# Nanobody mutants against a Nif11 domain-containing protein

The target is a Nif11 domain-containing protein from Nostocales.

Target sequence: MAASKFDDTLAAIELNAARKLNWDYKQFKECFSFTVNQEAIEIAPKKIQLQESELQTLKQALLDYGFQYKKTVNDFILVFEQDVELR

Starting nanobody, numbered sequentially along the chain: QVQLVESGGGLVQAGGSLRLSCAVSGRTSDTVAVGWFRQAPGKEREFVATITWILGKTLYADSVKGRFTISRDTAKNMVFLQMNSLKIEDTALYYCAVIGPPARGRASQEGAYDYWGQGTQVTVSS

Structure prediction before any mutation:
Amino acid sequence: MAASKFDDTLAAIELNAARKLNWDYKQFKECFSFTVNQEAIEIAPKKIQLQESELQTLKQALLDYGFQYKKTVNDFILVFEQDVELR
Amino acid sequence: QVQLVESGGGLVQAGGSLRLSCAVSGRTSDTVAVGWFRQAPGKEREFVATITWILGKTLYADSVKGRFTISRDTAKNMVFLQMNSLKIEDTALYYCAVIGPPARGRASQEGAYDYWGQGTQVTVSS
């Protein structure tokens, strides 16, 4: 089905995040789950806890694509929303 | 690099409708948002509408709200501008443009856009 188009652009975001964290991309994919819904990209760490510097780096990697960190839900799911007035 | 080709322009009577298409090719994973701008003879290029790629969030210039609709087909790498209730003052060369990463500025400002098409002419007659 057509889910691959979101996967391609999402993969570029994931690659950017891995690069900014200086992580191997395969390792990065194993440590995070990215989910796209109508309002947000949600990022859930898998069996890993981010240091503050890593969190800030991840926030910048998402911001490069116009996604701003808004909140954490259920104590570990990072929610990123997009504003058409990209900064 | 990203390449953009607009199509669908033409001559239409006031009150009519026209649908513009923008084909996005090349490094399409570098697409943060796609917008339409227009330039009438002797005027500065002005913002018309934009749509963000992943979430589909839209923004319209006040002059086109309620008349124009921007949409995208992410599987085909296409963006469309449906223009209804056309007025003589909508006559312009319409450009498709892409914001690539890192995104900067405001989507309503042409300086935020990294790649531009050649434009397609829309002419509205009385």

All structures and outcomes here are computed, and none comes from measurement.

## 1. Valine 32 to lysine

Changing valine 32 to lysine in CDR1 is predicted to impair binding severely. The valine rests against target Tyr65 and Leu86, whereas the mutant yields no reliable bound structure. A long, charged side chain probably suits this hydrophobic spot poorly.

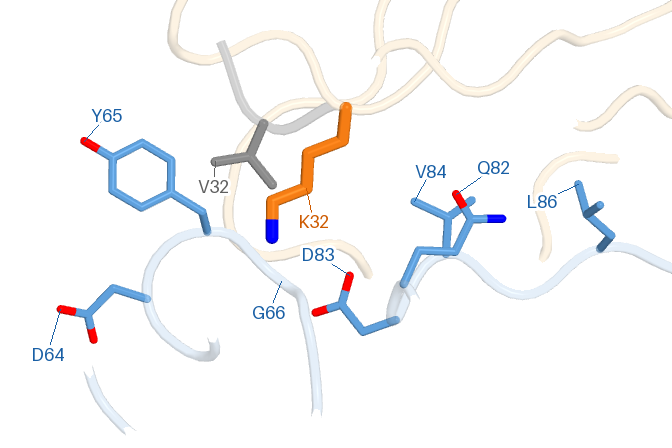
Valine 32 to lysine near target Tyr65 and Leu86, with the old side chain gray, the new one orange and target residues blue. Each close-up shows one of several predicted models, with close polar atoms joined by dashes; the text goes by what most predictions agree on, which may be fewer bonds.

## 2. Lysine 57 to glutamine

Predicted affinity is lower after changing lysine 57 to glutamine in CDR2. The lysine forms a salt bridge with target Glu39, while glutamine hydrogen-bonds to the backbone of target Gln82. That neutral bond seems an inadequate substitute for the charge pair.

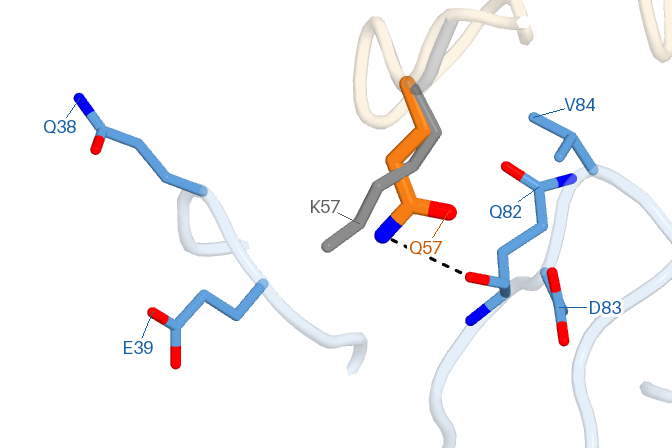
Lysine 57 to glutamine near target Glu39 and Gln82.

## 3. Valine 32 to phenylalanine

The calculation strongly disfavors valine 32 to phenylalanine. As with lysine, the complex cannot be modelled with confidence. Since the ring is hydrophobic, this suggests that space beside target Tyr65 and Leu86 is limited.

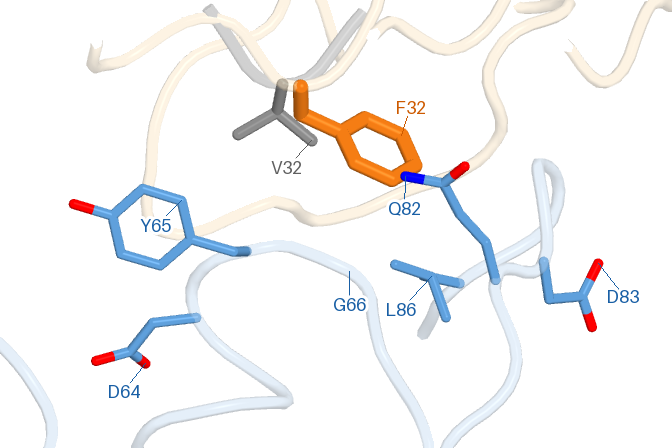
Valine 32 to phenylalanine near target Tyr65 and Leu86.

## 4. Isoleucine 99 to leucine

Isoleucine 99 to leucine, in CDR3, is predicted to improve binding. Both isomers touch target Leu86, so moving the branch point may simply refine the hydrophobic fit. Binder Arg106 also comes against target Arg87, despite their like charges, and the contacts offer no clear explanation of the gain. This mutant becomes the best design so far.

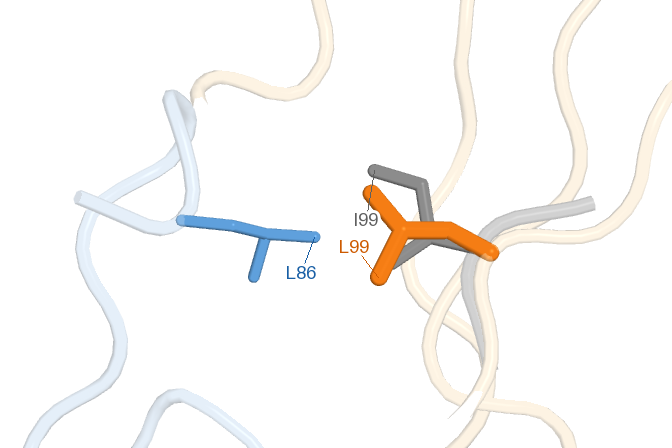
Isoleucine 99 to leucine beside target Leu86.

## 5. Proline 101 to isoleucine

Proline 101 to isoleucine, also in CDR3, is expected to hurt. Isoleucine keeps the proline's contact with target Tyr65 and adds Asp64. Further along the loop, binder Arg106 trades target Arg87 for a salt bridge with Glu85, and binder Ala107 loses its backbone hydrogen bond to that glutamate. Proline's rigidity may help set the loop's shape.

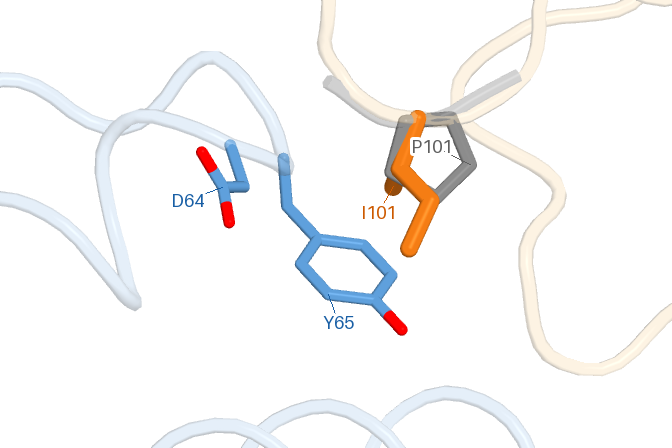
Proline 101 to isoleucine near target Asp64 and Tyr65.

## 6. Lysine 57 to histidine

With lysine 57 to histidine, predicted affinity is much lower than in the best design so far. There, lysine pairs with target Glu39, bonds to the Gln82 backbone and touches Val84. Histidine bonds to the backbones of target Gln38 and Gln82 but, being shorter and mostly neutral, forms no salt bridge, which is the likely cost.

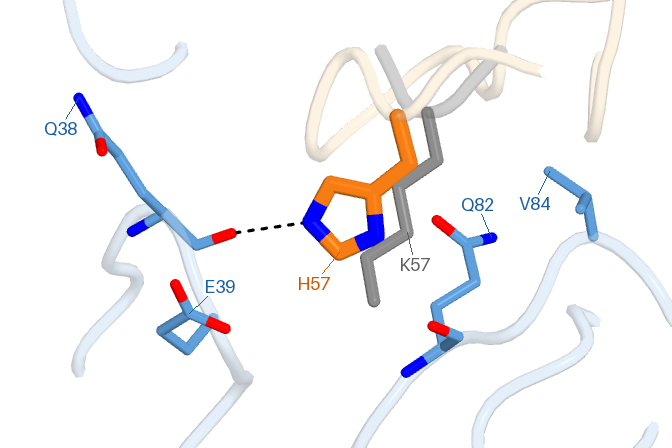
Lysine 57 to histidine near target Gln38, Glu39 and Gln82.

## 7. Lysine 57 to serine

Lysine 57 to serine is predicted to diminish binding sharply. Serine only grazes target Gln82 and Val84. All three replacements forfeit the salt bridge to target Glu39, pointing to a need for reach and positive charge.

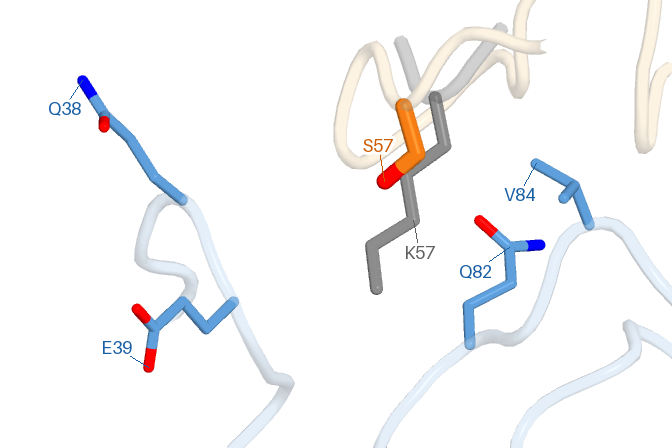
Lysine 57 to serine near target Glu39, Gln82 and Val84.

## 8. Serine 29 to histidine

Changing serine 29 to histidine in CDR1 leaves predicted affinity essentially unchanged. Serine touches Asp8 in a target helix, while histidine finds no lasting partner, so that contact appears dispensable. The edit is not carried forward.

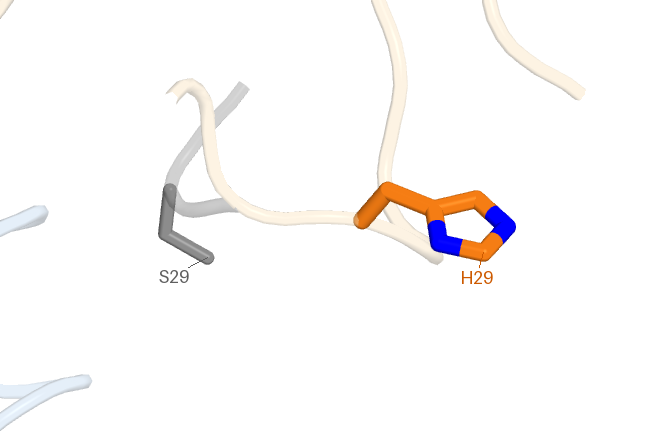
Serine 29 to histidine, with the old binder overlaid on the new pose and no target residue near enough to draw.

## 9. Leucine 55 to isoleucine

Leucine 55 to isoleucine, in CDR2, is disfavored by the calculation. Isoleucine retains contact with target Glu39 and Phe67 and adds Ala40 and Gln82, but binder Val32 parts from target Leu86. Branching next to the backbone may shift how the nanobody sits.

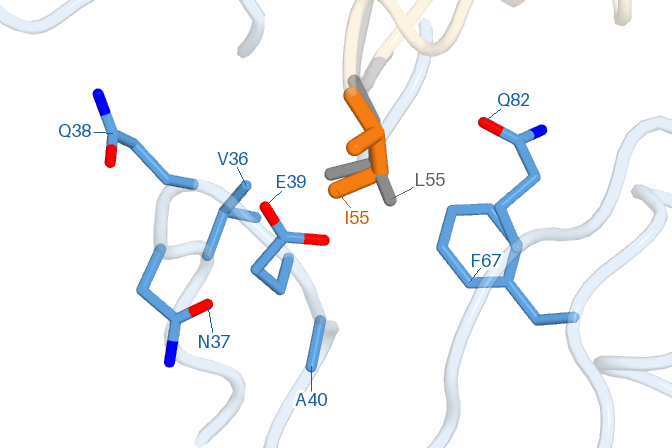
Leucine 55 to isoleucine near target Glu39, Ala40, Phe67 and Gln82.

## 10. Leucine 55 to tyrosine

Leucine 55 to tyrosine is expected to hurt considerably. Tyrosine reaches further along the target, touching Val36 and Gln38 and hydrogen-bonding to the backbones of Asn37 and Ala40. Meanwhile, binder Lys57 and Ala107 lose hydrogen bonds to the target backbone. Accommodating the ring may disturb more than its new contacts repay.

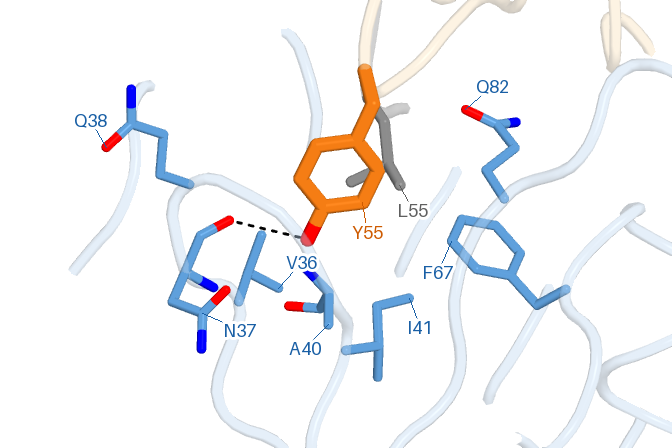
Leucine 55 to tyrosine near target Val36, Asn37, Ala40 and Phe67.

## 11. Threonine 52 to glutamate

Predicted affinity is far lower for threonine 52 to glutamate in CDR2. Glutamate still touches target Gln82 but lacks threonine's hydrogen bond to it, and binder Val32 and Leu99 both leave target Leu86. Added length and negative charge probably fit badly against this acidic target loop.

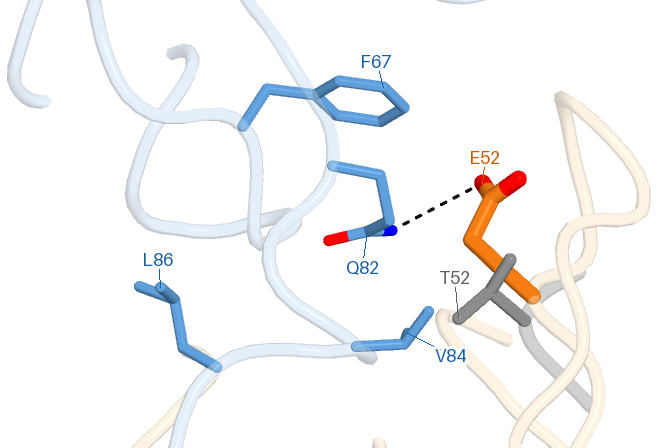
Threonine 52 to glutamate near target Gln82, Val84 and Leu86.

## 12. Leucine 59 to glycine

Leucine 59 to glycine, in CDR2, is predicted to boost binding. Leucine lies against target Val84 and Glu85, whereas glycine merely brushes Val84. Binder Thr50, Trp53 and Leu55 gain contact with target Val84, Lys5 and Gln82, respectively, although binder Lys57 and Ala107 lose hydrogen bonds. Removing bulk may let the surfaces settle together. This mutant, which retains Leu99, becomes the best design so far.

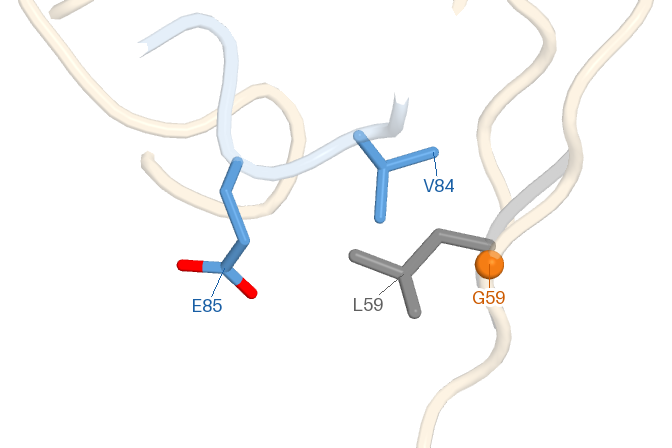
Leucine 59 to glycine beside target Val84 and Glu85.

## 13. Leucine 55 to tyrosine, with Gly59

On the new background, leucine 55 to tyrosine is predicted to impair binding greatly. Tyrosine keeps leucine's contacts with target Ala40, Phe67 and Gln82 and again bonds to the Asn37 and Ala40 backbones. However, the salt bridge from binder Lys57 to target Glu39 disappears, consistent with the ring unsettling its neighbors.

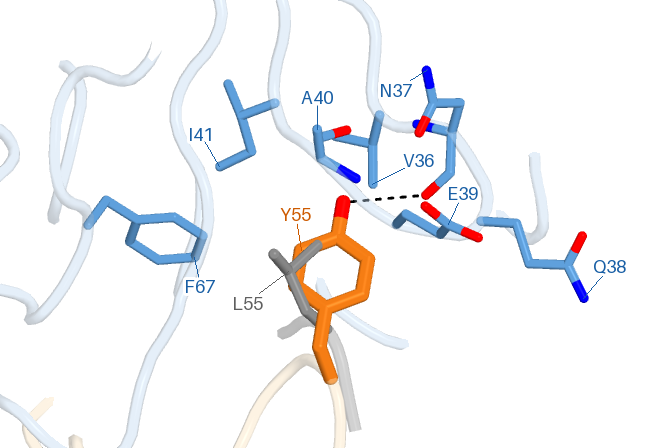
Leucine 55 to tyrosine near target Asn37, Glu39, Ala40 and Phe67.

## 14. Isoleucine 54 to tyrosine

Isoleucine 54 to tyrosine, in CDR2, is strongly disfavored by the calculation. Isoleucine nestles among target Phe6, Thr9, Leu10 and Phe67. Tyrosine exchanges Phe6 and Leu10 for Val36 and Ile41, and binder framework residues Thr74 and Asn77 detach from target Phe6 and Lys5. The ring seems too large for this mostly hydrophobic pocket.

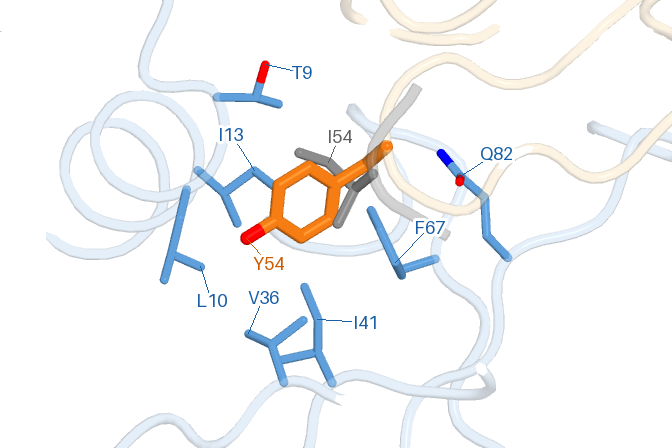
Isoleucine 54 to tyrosine near target Thr9, Val36, Ile41 and Phe67.

## 15. Alanine 107 to phenylalanine

Alanine 107 to phenylalanine, in CDR3, is predicted to diminish binding. Alanine touches target Val84 and Leu86 and makes a backbone-to-backbone hydrogen bond with Val84. Phenylalanine keeps only the packing against Val84, and binder Val32 and Leu99 also lose target Leu86. A small side chain apparently permits closer approach.

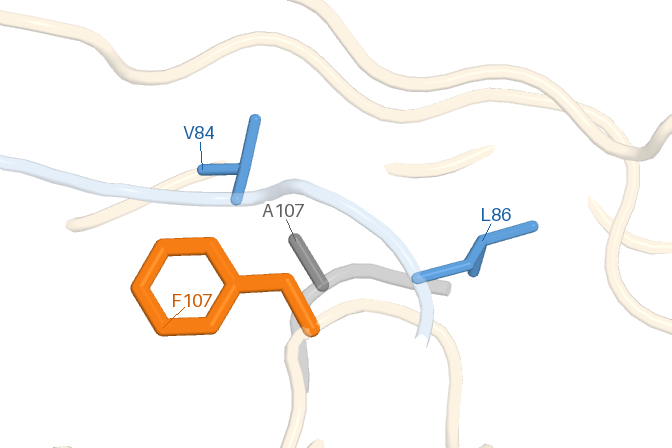
Alanine 107 to phenylalanine beside target Val84 and Leu86.

## 16. Isoleucine 54 to leucine

The calculation is largely indifferent to isoleucine 54 to leucine. Leucine preserves the pocket contacts and adds target Ile41, suggesting that either branched isomer fits. The best design so far keeps isoleucine.

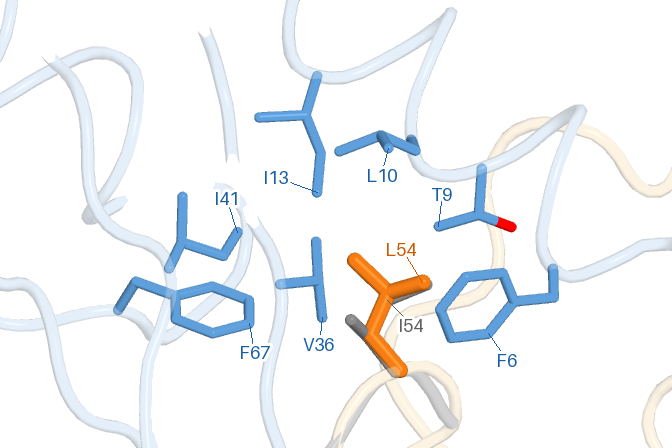
Isoleucine 54 to leucine among target Phe6, Leu10, Ile41 and Phe67.

## 17. Threonine 58 to proline

Threonine 58 to proline, in CDR2, is expected to hurt. Both residues make only marginal contact with target Val84, so direct contacts do not explain the result. Proline may strain the nanobody's backbone, and binder Asn77 loses its hydrogen bond to the target Lys5 backbone.

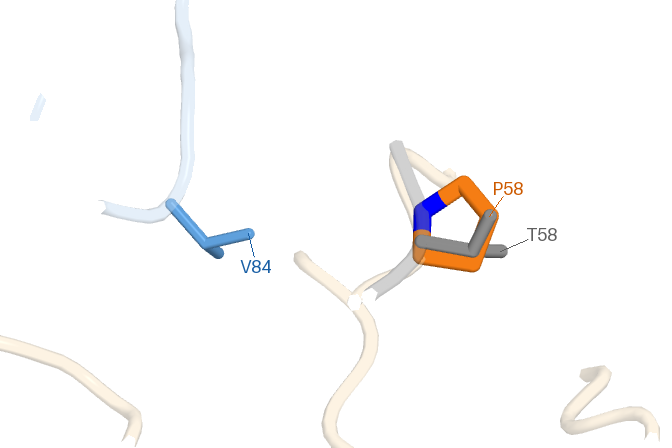
Threonine 58 to proline near target Val84.

## 18. Isoleucine 54 to methionine

Isoleucine 54 to methionine gives a lower predicted affinity. Methionine keeps the pocket contacts and extends to target Ile13, Val36 and Ile41. As with tyrosine, though, binder Thr74 loses target Phe6 and binder Asn77 loses its bond to target Lys5. A longer side chain may hold the framework away from the helix.

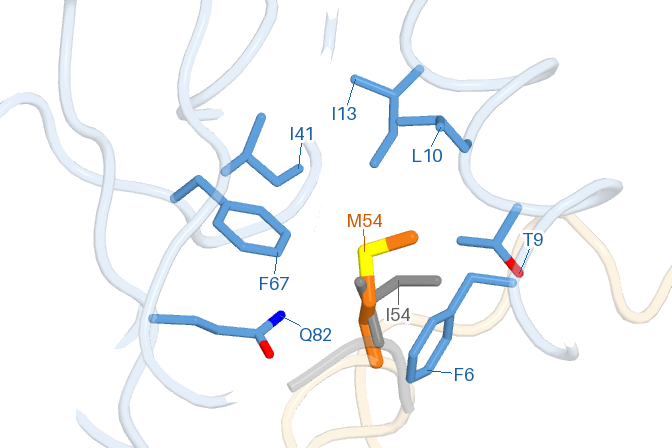
Isoleucine 54 to methionine among target Phe6, Ile13, Ile41 and Phe67.

## 19. Tryptophan 53 to glycine

Tryptophan 53 to glycine, in CDR2, is predicted to impair binding markedly. The indole lies against target Lys5 and Phe6, while glycine makes no stable contact, and neighboring binder Ile54 also loses target Phe6. The broad ring probably anchors the loop on this helix.

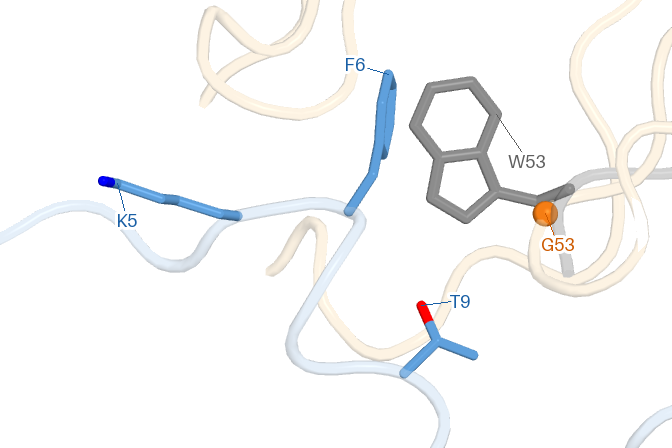
Tryptophan 53 to glycine near target Lys5, Phe6 and Thr9.

## The final design and what the predictions favor

The best design overall is mutant 12, carrying isoleucine 99 to leucine and leucine 59 to glycine. Its interface is modelled with confidence, and its predicted affinity is higher than that of the starting nanobody.

Final sequence: QVQLVESGGGLVQAGGSLRLSCAVSGRTSDTVAVGWFRQAPGKEREFVATITWILGKTGYADSVKGRFTISRDTAKNMVFLQMNSLKIEDTALYYCAVLGPPARGRASQEGAYDYWGQGTQVTVSS

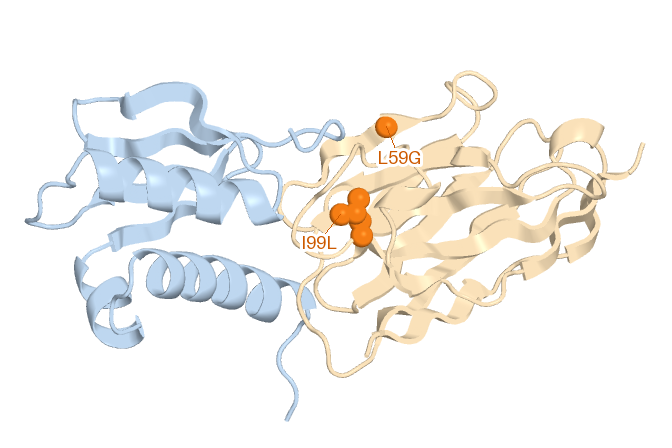
The final complex, with the target pale blue, the binder pale orange and side chains that differ from the start as orange spheres.

The predictions favor an interface built largely on CDR2. Binder Trp53 covers target Lys5 and Phe6, while isoleucine or leucine at binder position 54 fills the pocket lined by target Phe6, Thr9, Leu10 and Phe67. Binder Leu55 also meets Phe67. Among the binder's polar residues, Thr52 supplies a short hydrogen-bonding side chain for target Gln82, and Lys57 a long, positive one for target Glu39.

Around target Tyr65, Val84 and Leu86, the calculations prefer compact nonpolar binder residues: Val32, Leu99, Pro101 and Ala107, with glycine rather than leucine at 59.

The predictions argue against extra bulk at binder positions 32, 54, 55 and 107, glutamate at 52, proline at 58, and loss of the ring at 53 or the charge at 57. Additional contacts at one position are often disfavored when established ones elsewhere give way.